Client: The target is an RluA family pseudouridine synthase from Thiolapillus sp.: YQGCGSPGGGWRPIPRTGEKGHEERSSLAGTPGPCAAAAPAQLIADEGDYSVWFKPSGMYSQGSKWGDHCTVGRWAEQHLRPQRNAFVVHRLDRAASGLMLLAHSKKAAAALSALFRQRTVNKQYRVKVWGAFPGDNVRIEAPLDGKPAVSGVSLLNYDSGRNQSLLQVGIDTGRKHQIRRHLADKGFPVVGDRLYGRGDREQGLQLQAVYLAFDCPLSGERQEGSSPD

The starting minibinder is: MINYDRASIKQDENGEFYLLMYAEGETEPRLIVPVSEKGLEQLLAKIATAPPEQREIFQEAFEDVVDWELSDDEDQ

In silico complex, binder last:
Amino acid sequence: YQGCGSPGGGWRPIPRTGEKGHEERSSLAGTPGPCAAAAPAQLIADEGDYSVWFKPSGMYSQGSKWGDHCTVGRWAEQHLRPQRNAFVVHRLDRAASGLMLLAHSKKAAAALSALFRQRTVNKQYRVKVWGAFPGDNVRIEAPLDGKPAVSGVSLLNYDSGRNQSLLQVGIDTGRKHQIRRHLADKGFPVVGDRLYGRGDREQGLQLQAVYLAFDCPLSGERQEGSSPD
Amino acid sequence: MINYDRASIKQDENGEFYLLMYAEGETEPRLIVPVSEKGLEQLLAKIATAPPEQREIFQEAFEDVVDWELSDDEDQ
């Protein structure tokens, strides 16, 4: 079984069906009750052994002992048809949004997790920061927690009226809150960042995973996709 | 009553992380909790006893610490 999507193509958004209510009114046997979330995760692509989701801000990527969290994985288990278990193979910050992969078998989970450990996934983020970010193609290589960390930053646009820069950021490493910490330490905190930023509460964290690309270890085919705008 | 309106995370000289919470208009933190299970227990106690208008900022701090605890350097 090959779980990856079509060769050479980007993922296509799955149209919302007009048939709602049936599946959402019934609980799956042996599963918890409905996942309660302020905003839904949206299915971007279903490749069988894995799926691609848009995680909303505020949803956890994985569970904890501290609560009955409606994680992206739990959401997927309750909304995928046919129903499948979901395994987390990478994460986004709770406050961040954007593209996430979920594996649907232990084999797929092991294979996809290895991609992230080996740093063979091209990950790009769209980030809004306070200030006029200087220059283009800036590399931030400051270590985090005593470990190497690299963020590559491109300036997309500067809004002088709001004094905000829109950035595209690629990362080679996935340190805790890496983009947020790297940018704040440079003097350009992310807009909406409660921990490293200005404490502004008018917007959610302006950090979104917008691009993923990798060679699928199950099919051998190149996979890539961008979040819908 | 203390009106908290901001939080931040700081690392000390030993590499340990702390959540700092600030009252409105103040530059020194009024509450410092470790980014750990012990700190999460303290934040739960604050949520349980806080006035309704202050519960949200403690809940947000709780969620931020949980998110940090769940992070793995290779998961992003």

Consultant: However plausible, all structures and binding effects here are computed, not measured.

Client: Binder loop residue D73 salt-bridges target K147 and touches R175, but sits near the like-charged D145. Could D73T tighten the hold?

Consultant: No, the predicted hold is looser. T73 has no steady contact, the pose shifts, and binder E63, S71 and D75 lose backbone hydrogen bonds. The aspartate's salt bridge probably helps anchor the loop.

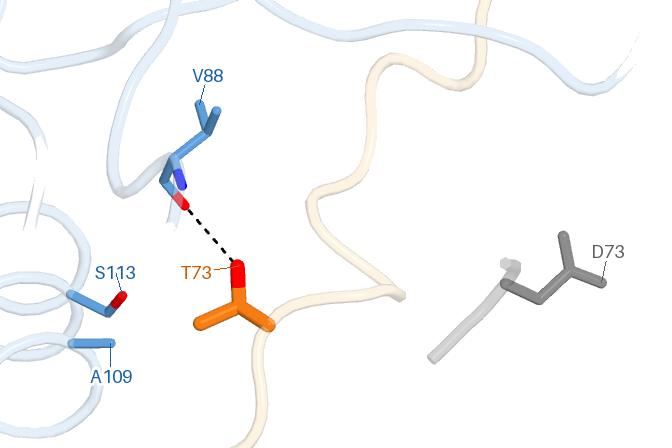
D73T near target V88, A109 and S113, with the old binder overlaid on the new pose (old side chain gray, new orange, target blue). Here and below, any dashes link polar atoms that lie close in one sampled model; the description keeps to bonds found in a majority of the models.

Client: Binder I9, in the first strand, touches target L195; terminal Q76 hydrogen-bonds to target D93 and K123. Briefly: I9Y/Q76Y and binding?

Consultant: Predicted binding is severely impaired, and no reliable pose emerges. Either tyrosine may be too bulky.

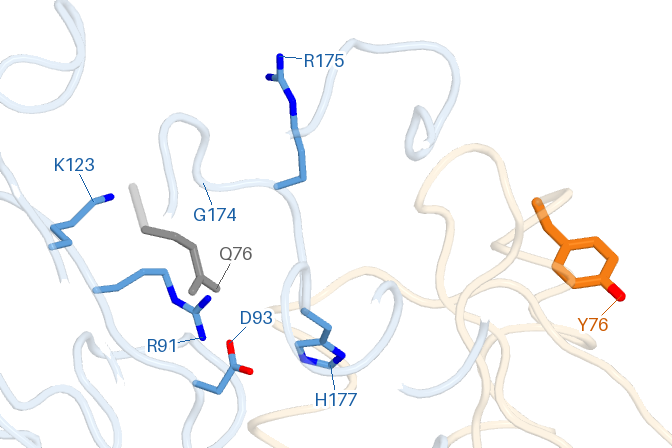
Q76Y overlaid on the earlier pose, near target D93, K123 and G174.

Client: Binder F17, in the second strand, touches target D145; E60, in the second helix, salt-bridges target R194 and R201. True or false: F17W/E60V would cost binding.

Consultant: True, a large loss is predicted, with no dependable placement. Removing an acid beside two arginines could explain it, though the tryptophan may contribute.

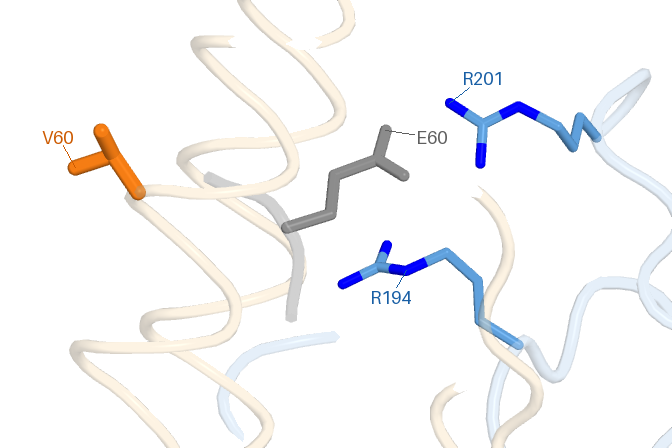
E60V overlaid on the earlier pose, near target R194 and R201.

Client: Binder D64, in the second helix, salt-bridges target R194; loop residue S71 hydrogen-bonds to target R91 and K176. Would D64E/S71D bind weaker than the running best, or stronger?

Consultant: Much weaker, the prediction says, and the pose is uncertain. Even beside basic residues, acids may need a particular reach.

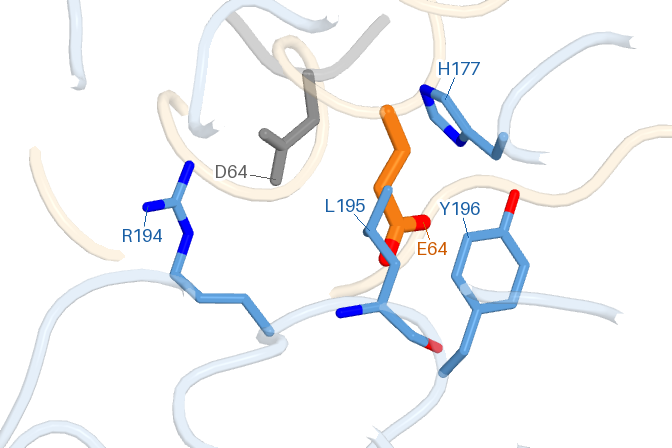
D64E overlaid on the earlier pose, near target H177, R194 and L195.

Client: Binder D75, in the tail, lies against target R91, sharing a backbone hydrogen bond. With S71 also replaced, is S71E/D75E better, worse or the same for binding?

Consultant: Far worse, as modelled. Without a trustworthy pose, contacts cannot say which edit is responsible.

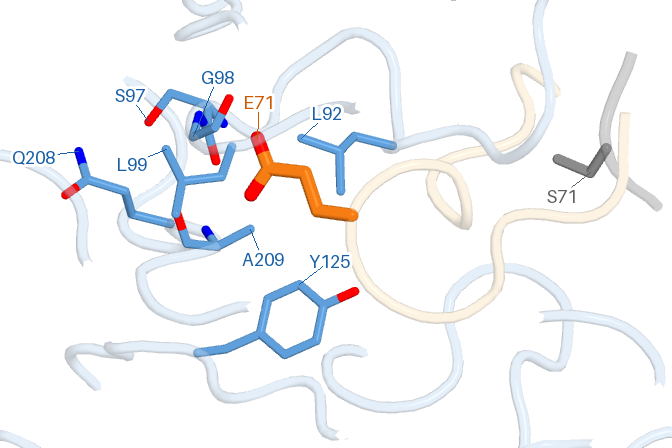
S71E overlaid on the earlier pose, near target L92, S97 and Y125.

Client: How would you characterise the impact on the bound state of D75E alone, at that contact with target R91?

Consultant: It is predicted to be greatly destabilised, again lacking a reliable pose. The charge is unchanged, so extra length is the likely problem. This edit could account for the previous result too. The starting design remains the running best.

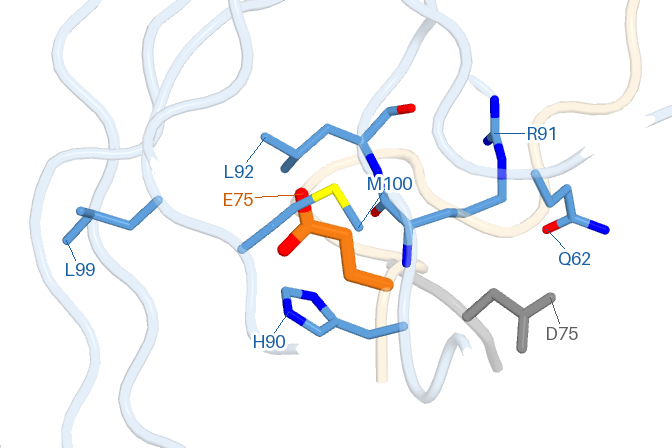
D75E overlaid on the earlier pose, near target Q62, H90 and R91.

Client: Binder V66, in the second helix, rests against target Y60 and W66. Could V66I give a tighter hold?

Consultant: Yes, a tighter hold is predicted, and V66I is carried forward. Binder I66 touches the same rings, although E63 loses its backbone hydrogen bond to target Y60. The extra carbon probably fills this hydrophobic patch more fully.

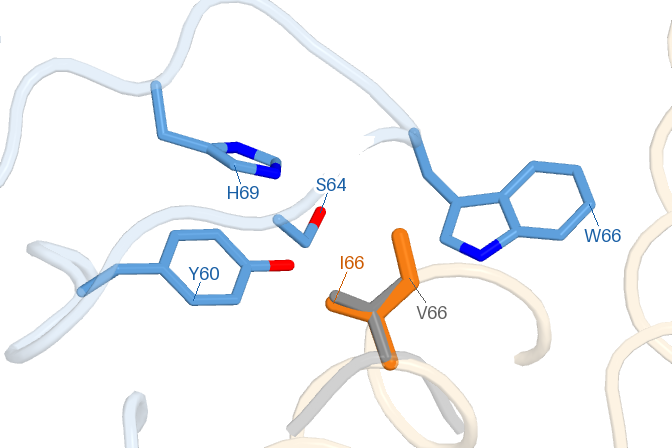
V66I with target Y60, S64, W66 and H69.

Client: Binder V35, in a loop, has no steady target contact; E69, in the second helix, grazes target K176. Briefly: V35P/E69M and binding?

Consultant: Predicted binding improves, and both edits join the running best. P35 still has no steady contact, while M69 meets target W66. Binder E41 and L44 leave that ring, but I9 gains a backbone hydrogen bond with target L195. Methionine may suit the aromatic surface, and proline may stiffen the loop; neither is tested alone.

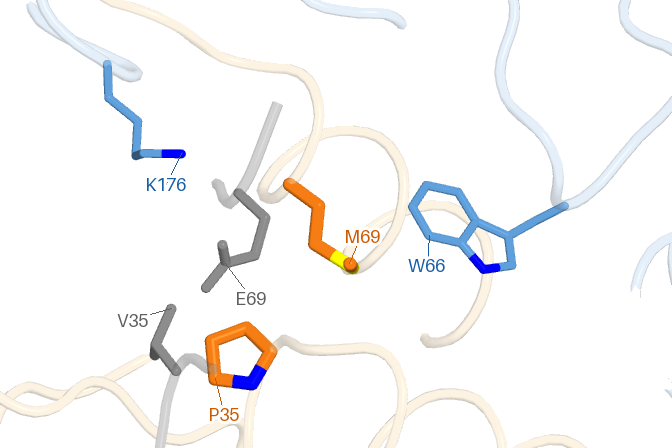
V35P/E69M with target W66 and K176.

Client: Binder L44, in the first helix, now lacks steady contact; E74, in the tail, salt-bridges target K123 and hydrogen-bonds to G174. True or false: L44F/E74R would cost binding.

Consultant: True, much of the predicted binding is lost. The pose shifts: F44 touches target P7, and R74 lies against target V88, H90 and R91. Reversing a charge beside lysine plausibly dislodges the tail, though the phenylalanine may share responsibility.

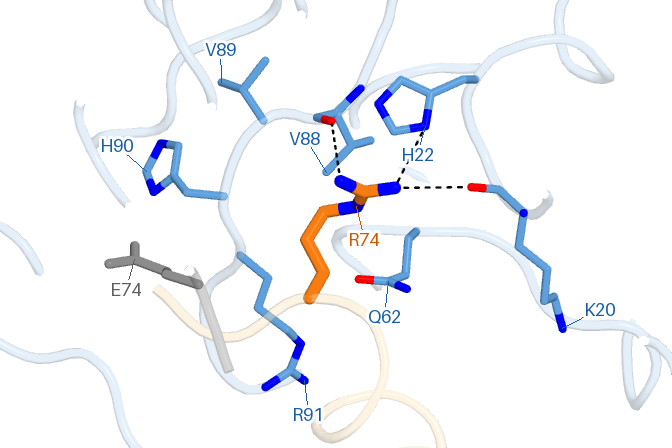
E74R near target V88, H90 and R91, with the old binder overlaid on the new pose.

Client: Binder L19, in the second strand, brushes target L195, and M69 rests on target W66. Would L19Y/M69D bind weaker or stronger?

Consultant: Much weaker binding is expected. Y19 settles against target L195, but D69 gives up target W66, and binder I9 loses its backbone hydrogen bond. A short acid probably covers the ring poorly, or the tyrosine may disturb the neighbouring strand.

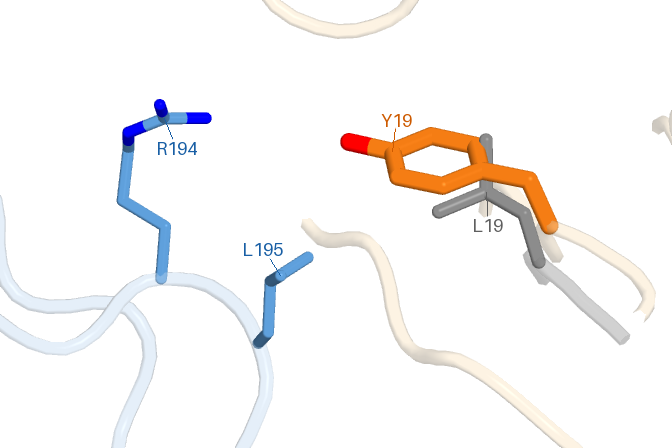
L19Y with target R194 and L195.

Client: Binder E37, in the first helix, salt-bridges target K65 and touches W66; D72, in the tail, skims target R91 and G174. Is E37D/D72Y better, worse or the same for binding?

Consultant: Better, as computed, so it becomes the running best. D37 keeps both contacts and adds a hydrogen bond to target W66, which binder L44 and F62 now also touch. Y72 makes only glancing contacts. The shorter acid may let the helix sit closer.

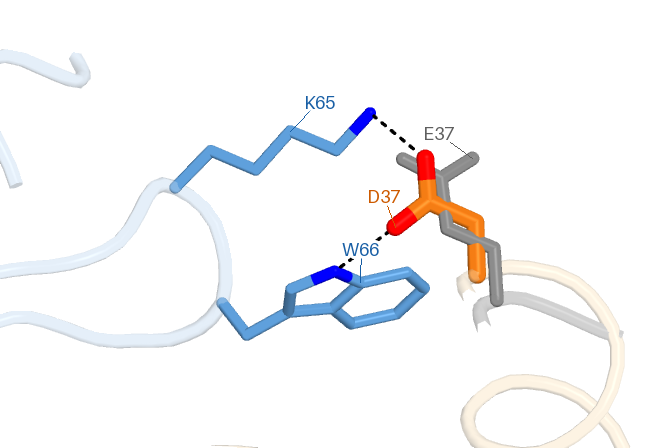
E37D with target K65 and W66.

Client: Binder E56, in the second helix, salt-bridges target R201. How would you characterise the impact of E56W on the bound state?

Consultant: The modelled bound state is destabilised. W56 lies against target R201 without the salt bridge, and binder D67 loses its hydrogen bond to target H177. Despite gains elsewhere, aromatic packing seems a poor substitute for charge pairing here.

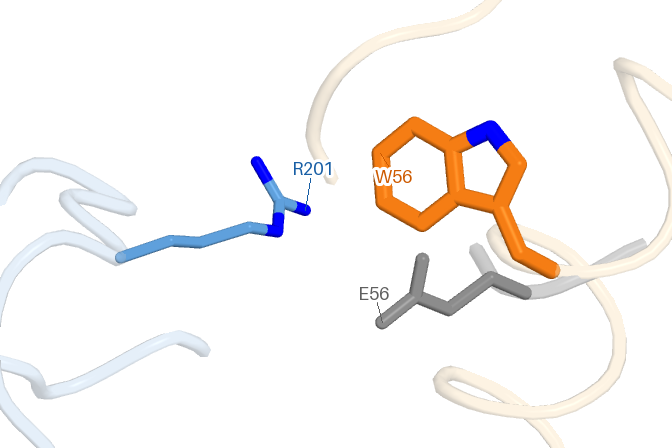
E56W with target R201.

Client: In the same helix, binder D64 salt-bridges target R194, while D67 salt-bridges target R91 and hydrogen-bonds to R94 and H177. Could D64W/D67N tighten the hold?

Consultant: No, the predicted hold is far looser, with no credible pose. Removing two acids facing arginines probably hurts, and the tryptophan may also crowd the site.

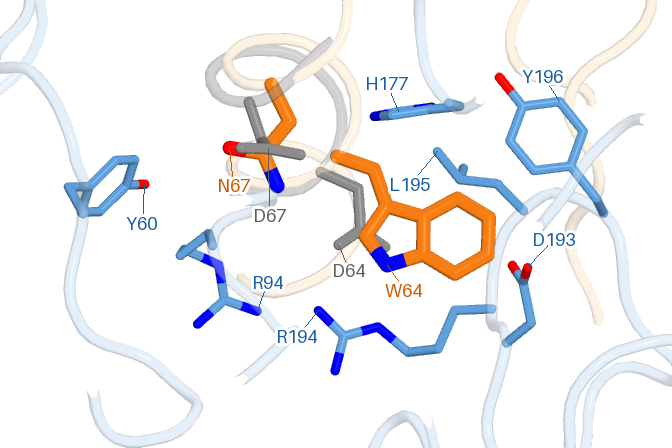
D64W/D67N overlaid on the earlier pose, near target R94, H177 and R194.

Client: Binder D37 pairs with target K65 and hydrogen-bonds to W66. Briefly: D37E and binding?

Consultant: It sharply impairs predicted binding. E37 keeps the salt bridge and packing but loses the hydrogen bond, and binder S71 loses its backbone bond to target K176. Since binder Y72 stays, this isolates the value of aspartate in this design, probably a matter of reach.

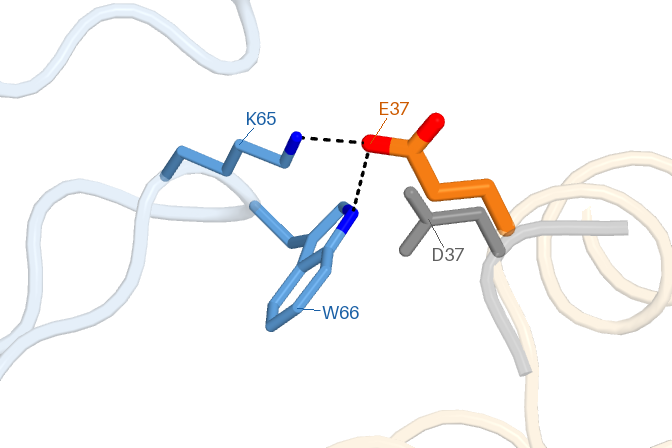
D37E with target K65 and W66.

Client: Binder E41, in the first helix, touches target W66, and S71 hydrogen-bonds to target R91 and K176. True or false: E41Y/S71R would cost binding.

Consultant: True, the computed loss is large. Y41 still touches target W66; R71 salt-bridges target D93 but forfeits the serine's hydrogen bonds. Those may matter more than the new bridge, though the tyrosine's effect is unresolved.

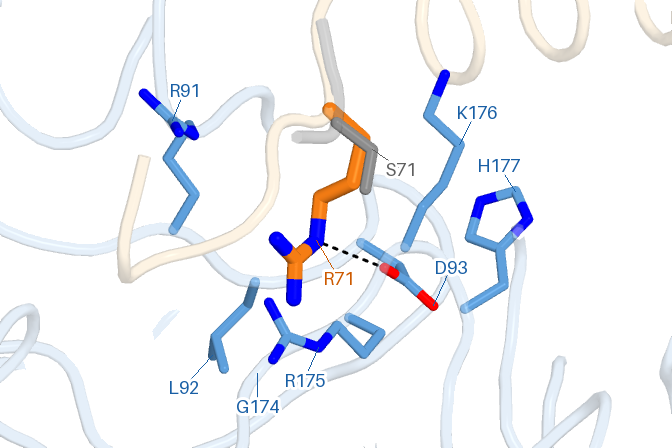
S71R with target R91, D93 and K176.

Client: Binder I9 nestles against target L195 and Y196, bonding backbone to backbone with L195. Would I9N bind weaker or stronger?

Consultant: Much weaker, by prediction. N9 hydrogen-bonds to the backbone of target L195 and touches Y196, but the backbone pairing and packing with L195 disappear. Binder W68 and S71 also lose bonds to target K176. This patch apparently prefers a hydrophobic side chain.

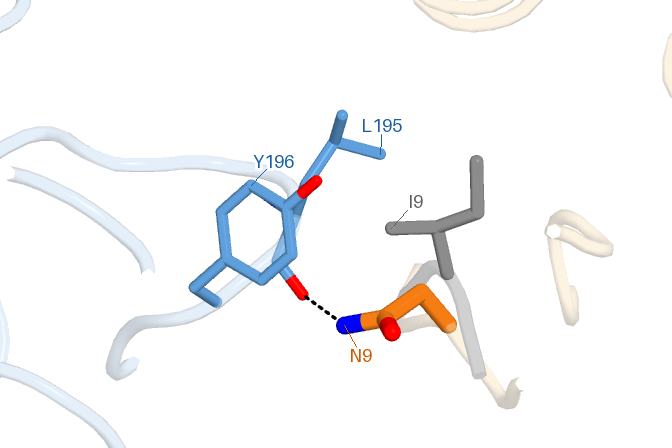
I9N with target L195 and Y196.

Client: Which design is best overall?

Consultant: The one carrying V35P/E37D/V66I/E69M/D72Y, predicted to bind far better than the start: MINYDRASIKQDENGEFYLLMYAEGETEPRLIVPPSDKGLEQLLAKIATAPPEQREIFQEAFEDVIDWMLSYDEDQ

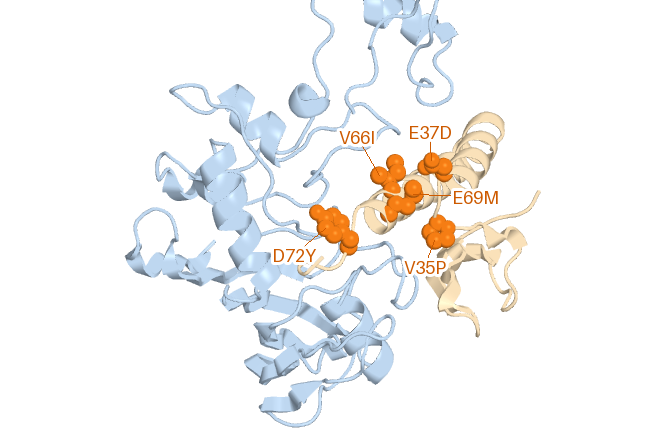
The final complex, target pale blue and binder pale orange, with side chains that differ from the start as orange spheres.

Client: What does this target want from a binder?

Consultant: The predictions favor hydrophobic cover at two patches: binder I66, and probably M69, around target Y60 and W66, and binder I9 against target L195 and Y196. At the first patch's edge, they favor the short acid D37, which engages both target K65 and W66.

They also favor acids facing the target's basic residues: binder E56, E60, E63, D64 and D67 along the second helix, and D73, E74 and D75 in the tail, with W68 and S71 hydrogen-bonding to target K176. Among these, single edits support E56, D73 and D75; the others rest on contacts or paired edits.

They disfavor neutralising or reversing those charges, lengthening binder D37 or D75, and putting a polar asparagine at position 9. Side-chain length appears to matter alongside charge.